# Side-chain replacements in a nanobody against a bacterial esterase

The nanobody covers a largely helical surface of a bacterial esterase, together with an adjoining loop. Aromatic and aliphatic side chains form the middle of this patch, and charged residues border it. All structures and binding outcomes described here are computed predictions, and none comes from an experiment.

Target sequence: MKKIVLFGDSITAGRFIEAVSPILVDDIKKDITRMHLETVEIINAGSRSADTTEDGLKRLQREVLDEQPDIVTIFFGANDVAEYCLVEVEQYINNLNFMVEQIGHDKVILITPSYINSDKKVDRPQERLQEYQRRVKQLGRDLSVPVVDLYKAMCSYPGSNEFLQVDGLHFSKVGYELLSALIVQELKSKLKKIKIKEKT

Starting nanobody: QVQLQESGGGLVQPGGSLRLSCAASGSSITFVLMGWYRQAPGKQRELVAAIVNTGSPDYADSVKGRFTISRDNAKNTVYLQMNSLKPEDTAVYYCTAIGLRTVEGYWGQGTQVTVSS

Predicted complex (target, then binder):
Amino acid sequence: MKKIVLFGDSITAGRFIEAVSPILVDDIKKDITRMHLETVEIINAGSRSADTTEDGLKRLQREVLDEQPDIVTIFFGANDVAEYCLVEVEQYINNLNFMVEQIGHDKVILITPSYINSDKKVDRPQERLQEYQRRVKQLGRDLSVPVVDLYKAMCSYPGSNEFLQVDGLHFSKVGYELLSALIVQELKSKLKKIKIKEKT
Amino acid sequence: QVQLQESGGGLVQPGGSLRLSCAASGSSITFVLMGWYRQAPGKQRELVAAIVNTGSPDYADSVKGRFTISRDNAKNTVYLQMNSLKPEDTAVYYCTAIGLRTVEGYWGQGTQVTVSS
Repeated sequence: MKKIVLFGDSITAGRFIEAVSPILVDDIKKDITRMHLETVEIINAGSRSADTTEDGLKRLQREVLDEQPDIVTIFFGANDVAEYCLVEVEQYINNLNFMVEQIGHDKVILITPSYINSDKKVDRPQERLQEYQRRVKQLGRDLSVPVVDLYKAMCSYPGSNEFLQVDGLHFSKVGYELLSALIVQELKSKLKKIKIKEKT
Repeated sequence: QVQLQESGGGLVQPGGSLRLSCAASGSSITFVLMGWYRQAPGKQRELVAAIVNTGSPDYADSVKGRFTISRDNAKNTVYLQMNSLKPEDTAVYYCTAIGLRTVEGYWGQGTQVTVSS
């Protein structure tokens, strides 16, 4: 059974309403079944707290590498852009690059920062989110790592705030459904590649 | 070039029903999300319903129990069944979609729904 680690912050942890929940894992399992993909083990390495990539580096070994995963999603940025815990864009990208190198390029799916409602989260300027999003996409091209452009997906829908809870940051049900569908599309490609590699 | 084309709007009495359709034409593209927004005169655009390609339907509170969204992935078509229509449902209804691979957004021209005696 292939092992998938979801690595990220409180959004990845499935913070829904006022508690961490299994919502993202449940959505991914449902989508895997609906797409007739093989059964996988999913480990949620999200955090209850407002993790940046700096915080993620501290738990990379224990929560990701020690699991010996076949595929890892890396989803950080909502807190890296926040002024009270800012990780500047060059350091943010260097941190992501290090994570990819430690995990292995062929195992990683990068996810851009999400859309965030800057009117409700004034410490997360939209312009900074766009810069970090562009840089994650460039990192994926440079490393030949697939990227889920979650920011663009959320902003391409005319009601971007419908993907968010009232706090303007954590995801609504449809926000998690969108994230899950985009992740599972990339999982399909990765699982197919692993299967081909195992036969050669 | 992808185009979204709405159909099925019109004039209907309160309590009546309409079925909206939105078909995608042009290139062969898979959508991760299809949905419906509406805009009444002098009001902001609001979500009516959305459906992710593998998820459950989501609805605005104002239409829950009266409207049903569905999609036919083989035809790249989304439907909105609108029952128990009220005058406050009067609006232009816009189809929207997000491409699965490119995540580009698409928006239709809209179809008028008018609910009045």

Numbering is sequential along each chain and follows no antibody scheme. Initially, Val32 and Leu33 of the binder's CDR1 cover the target's Tyr157, Phe163, Leu178 and Leu182. CDR2 faces the target's Asp31, Arg34 and Glu177, while CDR3 runs past its Lys152, Ala153 and Ser156. Each step modifies the best design so far and is compared with it.

## Isoleucine in place of Val103

Isoleucine in place of Val103 is predicted to weaken binding. This CDR3 residue still lies against the target's Lys152 and Ala153 and keeps its backbone hydrogen bond to Ser156, although the binder's Ile98 loses touch with Ala153. Such similar contacts offer no clear explanation, and valine stays.

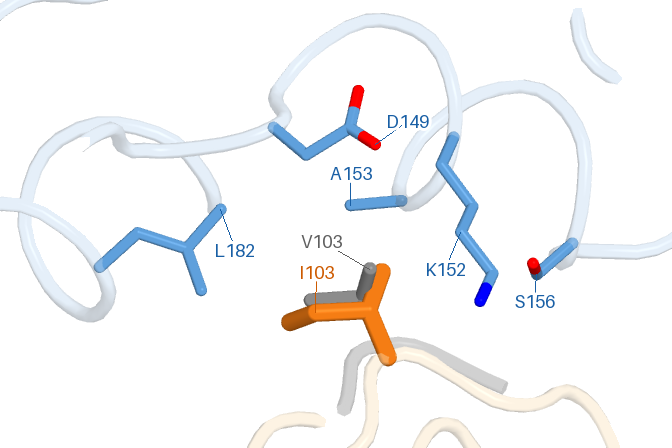
Isoleucine (orange) in place of Val103 (gray), with the target's Asp149, Lys152, Ala153 and Ser156 in blue. Dashes in these pictures mark polar contacts in a single prediction; the discussion ignores those that don't recur across predictions.

## Valine in place of Ser56 and tyrosine in place of Glu104

Together, valine in place of Ser56 and tyrosine in place of Glu104 are expected to reduce affinity sharply. In CDR2, Ser56 only grazes the target's Lys30, Arg34 and Glu177, while Glu104 in CDR3 forms a salt bridge with the target's Lys152. The variant cannot be placed reliably and is dropped. Losing the charge pair may matter, but the two effects cannot be separated.

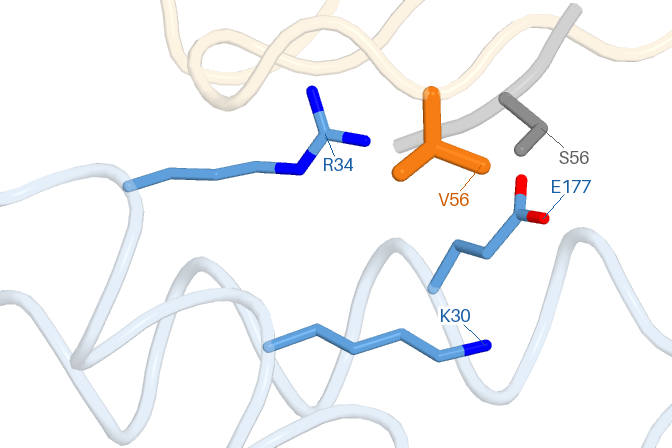
Valine in place of Ser56, near the target's Lys30, Arg34 and Glu177.

## Tryptophan in place of Val103

Predicted binding is far weaker with tryptophan in place of Val103. Valine fits against the target's Lys152 and Ala153, whereas the variant has no dependable binding geometry. The indole ring may be too bulky for this site, and the starting design stands.

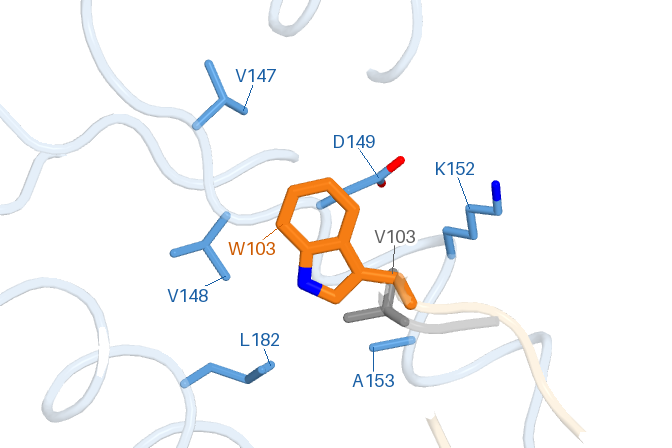
Tryptophan in place of Val103, with the target's Asp149, Lys152, Ala153 and Leu182.

## Glutamine in place of Gly105

Glutamine in place of Gly105 is expected to reduce affinity greatly and is not kept. This CDR3 glycine just brushes the target's Ser156, and without it the nanobody's position becomes uncertain. The loop may need glycine's backbone freedom or lack room for a side chain.

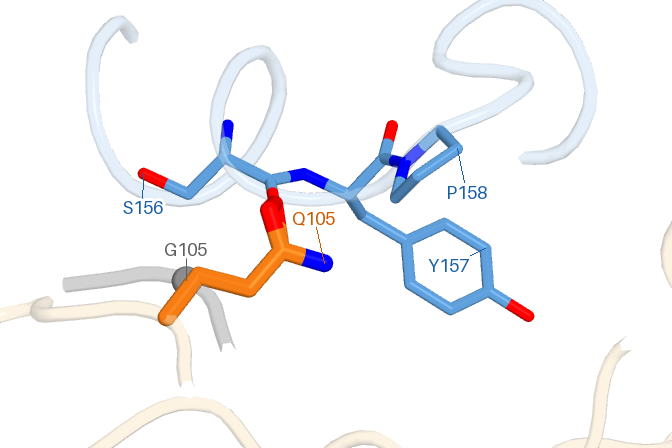
Glutamine in place of Gly105, beside the target's Ser156, Tyr157 and Pro158.

## Leucine in place of Val103

Leucine in place of Val103 is predicted to strengthen binding, giving a new best design so far. It preserves valine's contacts with the target's Lys152, Ala153 and Ser156 and also reaches Asp149. The neighbouring binder residue, Thr102, gains a backbone hydrogen bond to Lys152.

Leucine branches farther from the backbone than valine or isoleucine, which may provide reach without tryptophan's bulk. The binder's Ile98 loses the target's Ala153 here too, so that loss alone is unlikely to explain the isoleucine result.

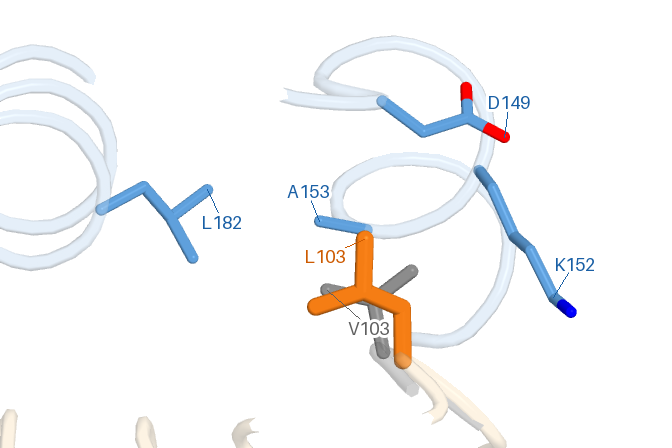
Leucine in place of Val103, with the target's Asp149, Lys152, Ala153 and Leu182.

## Glutamine in place of Gly55 and Gly105

With glutamine in place of both Gly55 and Gly105, expected affinity falls steeply. Gly55 in CDR2 lightly touches the target's Arg34, as Gly105 does Ser156, and the variant yields no trustworthy complex. The replacement at 105 is already damaging alone, so this step says little about position 55. Both glycines remain.

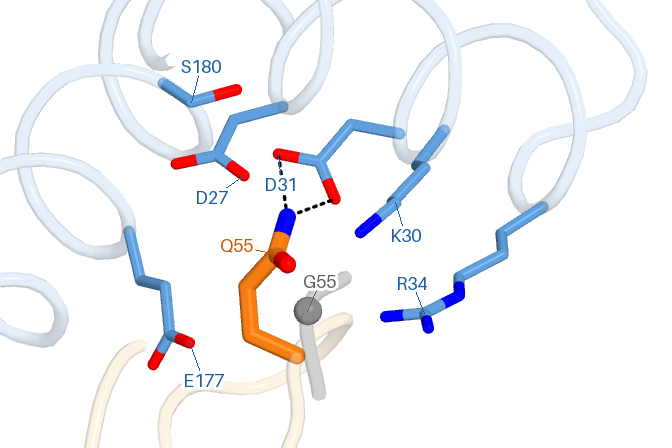
Glutamine in place of Gly55, near the target's Lys30, Asp31, Arg34 and Glu177.

## Histidine in place of Val52

Histidine in place of Val52 is predicted to weaken binding severely. The CDR2 valine rests on the target's Glu177 and Ala181, and histidine adds Leu178. The binder's Asn53 gains a hydrogen bond to the target's Gln185 and its Thr54 reaches Ala181, while framework Leu47 loses the target's Glu162. These shifts do not account for so large a penalty, though the bigger ring may fit poorly. Valine is retained.

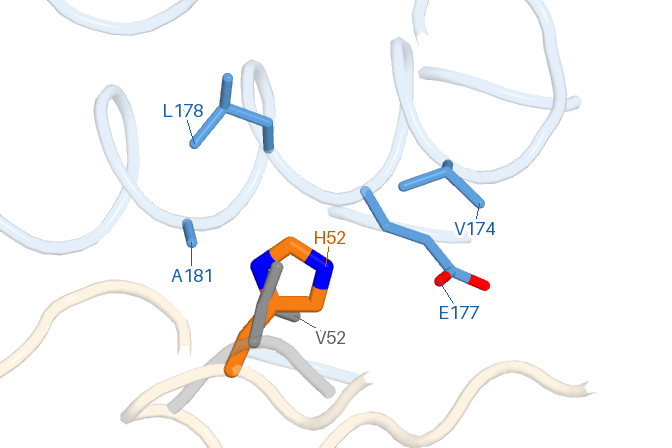
Histidine in place of Val52, with the target's Val174, Glu177, Leu178 and Ala181.

## Tyrosine in place of Ile98

A large loss of affinity is expected from tyrosine in place of Ile98. This CDR3 isoleucine leans on the target's Tyr157, and the variant has no reliable placement. A rigid aromatic ring could crowd that part of the interface, so the smaller residue, which stays, may simply fit better.

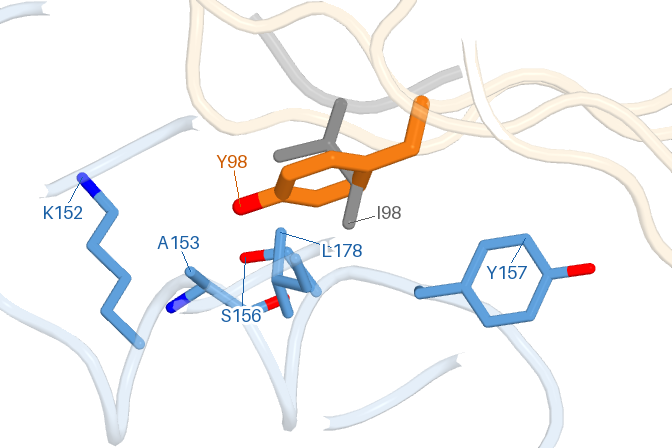
Tyrosine in place of Ile98, near the target's Ala153, Ser156, Tyr157 and Leu178.

## Glutamine in place of Thr54

Glutamine in place of Thr54 leaves predicted binding about the same and is not adopted. The CDR2 threonine hydrogen-bonds to the target's Asp31, touches Met35 and has a backbone hydrogen bond with Arg34, whereas glutamine merely skims Arg34. Elsewhere, the binder's Val52 gains the target's Leu178, and its Thr96 loses Pro158. Threonine's bonds may be worth little overall, as is common where water competes for polar groups.

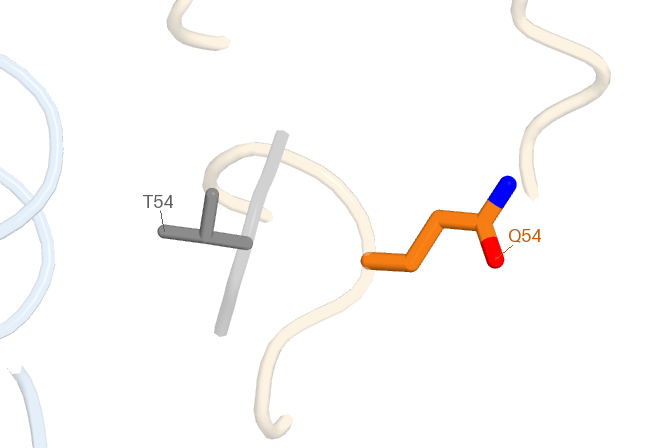
Glutamine in place of Thr54, with the previous binder superimposed on the new pose.

## Alanine in place of Pro57 and serine in place of Asp58

Alanine in place of Pro57, combined with serine in place of Asp58, is expected to enhance affinity, and both CDR2 replacements are carried forward. Asp58 holds a negative charge near the target's Glu177. Serine instead hydrogen-bonds to that glutamate and keeps the contact with Val174.

Pro57 has no consistent partner, while alanine lightly meets the target's Lys173 and Glu177. The binder's Thr54 also gains the target's Ala181. Relief of charge repulsion is a plausible cause, although neither replacement is tested alone.

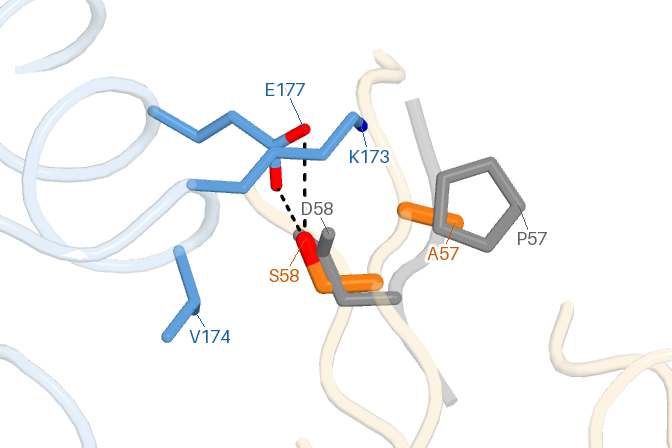
Alanine in place of Pro57 and serine in place of Asp58, with the target's Lys173, Val174 and Glu177.

## Tryptophan in place of Leu33

Tryptophan in place of Leu33 is predicted to strengthen binding and joins the best design so far. Leucine in CDR1 touches the target's Tyr157 and Phe163, and tryptophan extends this to Val174 and Leu178. The broad ring probably covers the hydrophobic centre more fully.

Nearby, the binder's Leu47 gains contact with the target's Val174 and a backbone hydrogen bond to Glu162. The binder's Val32 and Ser58 give up Leu178 and Val174, respectively.

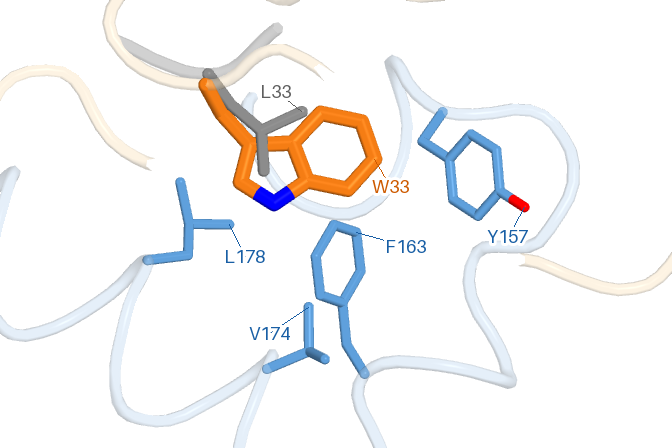
Tryptophan in place of Leu33, with the target's Tyr157, Phe163, Val174 and Leu178.

## Threonine in place of Val52

Expected affinity is essentially unchanged by threonine in place of Val52. Both residues sit against the target's Glu177 and Ala181, and the binder's Arg45 picks up the target's Pro158. Threonine resembles valine in shape, so the contrast with histidine suggests that size matters more here than polarity. Valine stays.

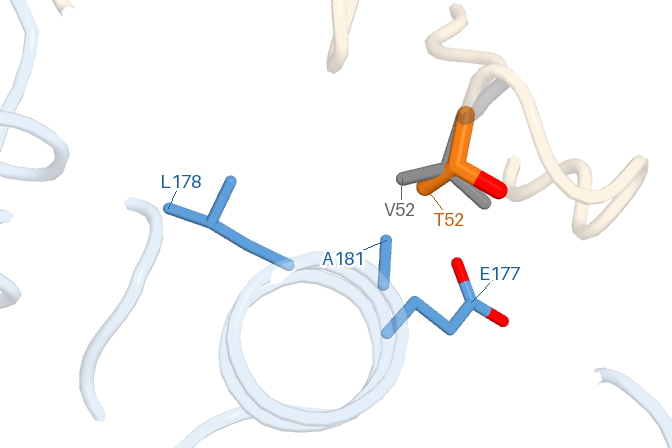
Threonine in place of Val52, beside the target's Glu177, Leu178 and Ala181.

## Tyrosine in place of Ser58 and methionine in place of Ile98

Tyrosine in place of Ser58 and methionine in place of Ile98 are jointly predicted to weaken binding greatly. The nanobody sits differently, with Tyr58 against the target's Tyr157, Pro158, Gly159 and Glu162, and serine's hydrogen bond to Glu177 is gone. Methionine scarcely reaches the target's Ser156, on which isoleucine now rests. Either replacement could drive the rearrangement, and neither is kept.

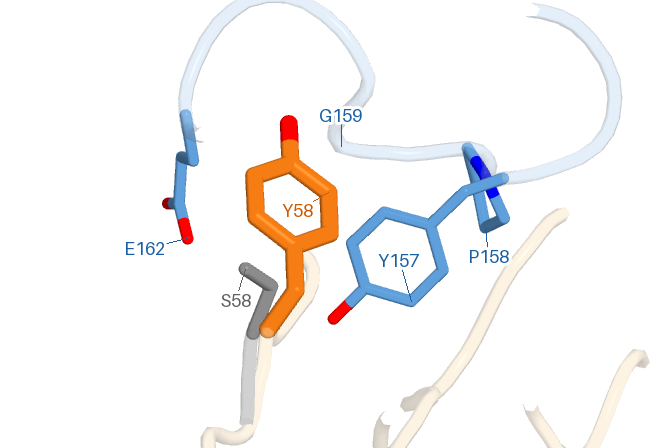
Tyrosine in place of Ser58, near the target's Tyr157, Pro158, Gly159 and Glu162, with the previous binder superimposed on the new pose.

## Tryptophan in place of Val32 and histidine in place of Ser56

Tryptophan in place of Val32, with histidine in place of Ser56, is expected to reduce affinity. Valine touches the target's Ala181 and Leu182, but tryptophan finds no stable partner. Ser56 by now hydrogen-bonds to the target's Asp31 and Arg34, whereas histidine bonds to Lys30, remaining against Glu177.

The binder's Thr54 and Gly55 gain contacts with the target's Arg34, but its Leu100 and Thr102 lose theirs with Gln185 and Lys152. The larger residues may disturb the fit across several loops, with the share of each unknown. Both are discarded.

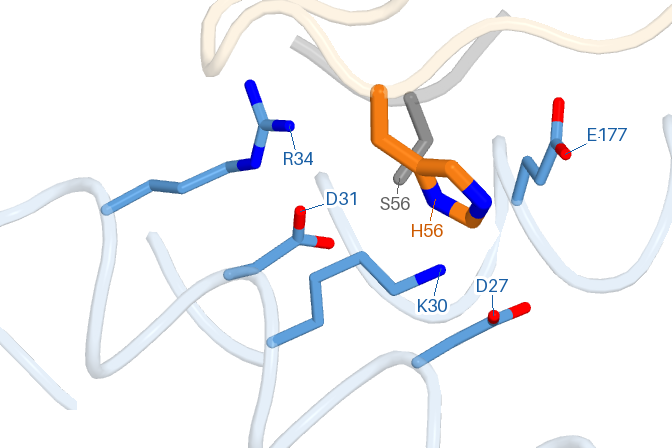
Histidine in place of Ser56, with the target's Lys30, Asp31, Arg34 and Glu177.

## Aspartate in place of Glu104

Aspartate in place of Glu104 makes little difference to predicted binding. The salt bridge with the target's Lys152 survives, and the binder's Arg45 gains the target's Pro158. Charge appears to matter more than length, perhaps because lysine is flexible. Glutamate is retained.

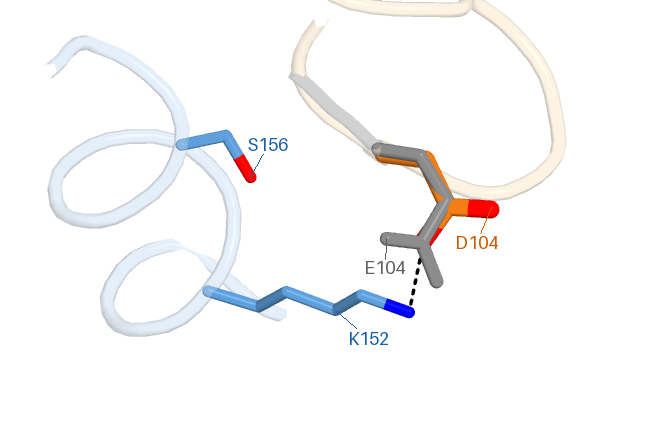
Aspartate in place of Glu104, beside the target's Lys152 and Ser156.

## Arginine in place of Ala57

With arginine in place of Ala57, expected affinity holds roughly steady. Alanine skims the target's Lys173 and Glu177, and arginine only brushes Glu177, forming no salt bridge despite its opposite charge. The binder's Arg45 again meets the target's Pro158. Position 57 seems peripheral, and alanine remains.

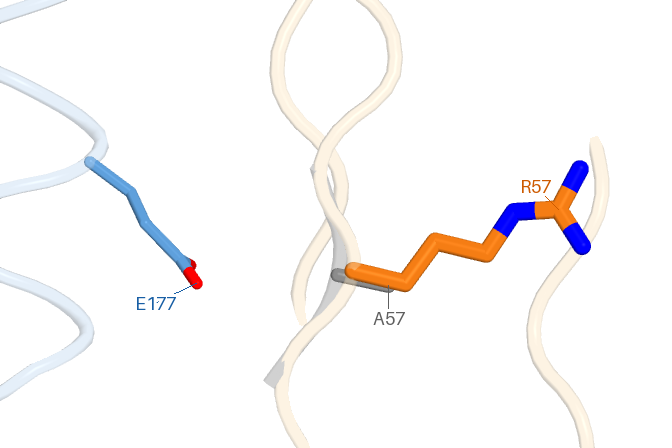
Arginine in place of Ala57, near the target's Glu177.

## Phenylalanine in place of Trp33

Phenylalanine in place of Trp33 is predicted to bind about equally well. It keeps the target's Phe163 and Val174 but loses Tyr157 and Leu178, while the binder's Ser58 regains Val174 and its Arg45 meets Pro158. A smaller aromatic ring apparently suffices, though tryptophan stays.

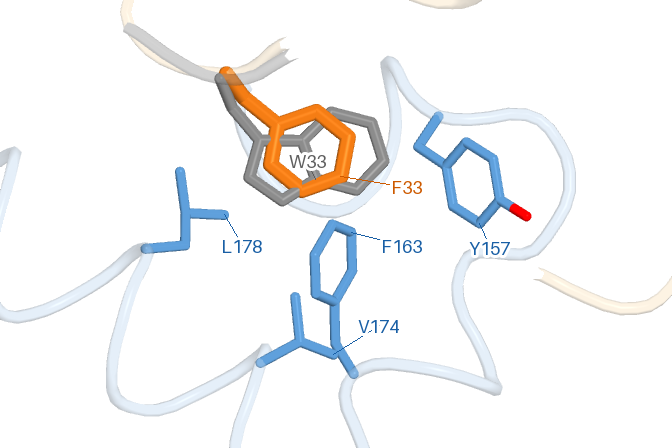
Phenylalanine in place of Trp33, with the target's Tyr157, Phe163, Val174 and Leu178.

## Proline in place of Leu103

Proline in place of Leu103 is expected to reduce affinity drastically and is rejected. It still touches the target's Lys152 and Ala153 but loses Asp149 and the backbone hydrogen bond to Ser156. The binder's Thr102 and Leu47 lose their backbone bonds too, and Leu47 leaves the target's Tyr157.

New contacts from the binder's Val32, Tyr37 and Ile98 do not compensate. Proline lacks an amide hydrogen and constrains the backbone, which probably disrupts how CDR3 lies along the target helix.

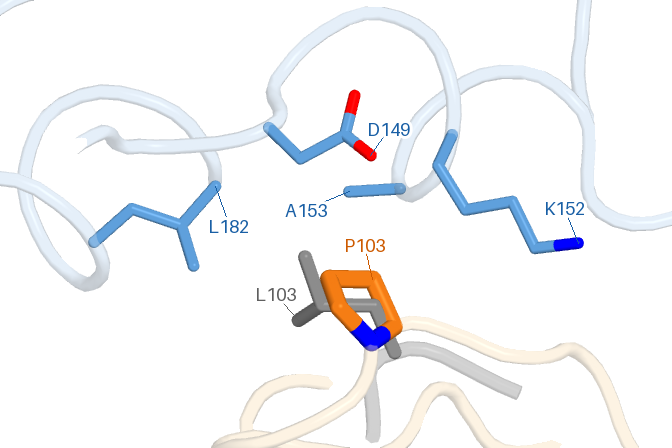
Proline in place of Leu103, with the target's Asp149, Lys152, Ala153 and Leu182.

## The resulting design and what the target favours

The best design overall carries tryptophan in place of Leu33, alanine in place of Pro57, serine in place of Asp58 and leucine in place of Val103. It is predicted to bind far more strongly than the starting nanobody, and its interface is modelled with confidence.

Final nanobody: QVQLQESGGGLVQPGGSLRLSCAASGSSITFVWMGWYRQAPGKQRELVAAIVNTGSASYADSVKGRFTISRDNAKNTVYLQMNSLKPEDTAVYYCTAIGLRTLEGYWGQGTQVTVSS

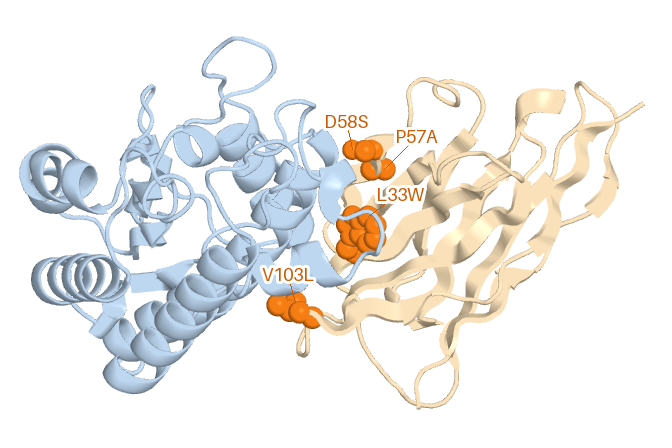
The final complex, with the target in pale blue, the binder in pale orange and the side chains that differ from the start as orange spheres.

The predictions favour an aromatic residue at binder position 33, over the target's hydrophobic centre around Phe163 and Val174, with Val32 and framework Leu47 also in contact. In CDR3 they favour leucine at 103, backbone hydrogen bonds to the target's Lys152 and Ser156, and an acidic residue at 104 opposite Lys152. In CDR2 they favour compact side chains: valine or threonine at 52, and serine at 58, introduced with alanine at 57, facing the target's Glu177. Binder positions 54 and 57 tolerate the longer residues tried.

The predictions argue against histidine at 52, tyrosine at 98, glutamine at 105, and isoleucine, tryptophan or proline at 103. Paired replacements also caution, less conclusively, against enlarging 32, 56 or 58, removing the charge at 104, or leaving an acid beside the target's Glu177.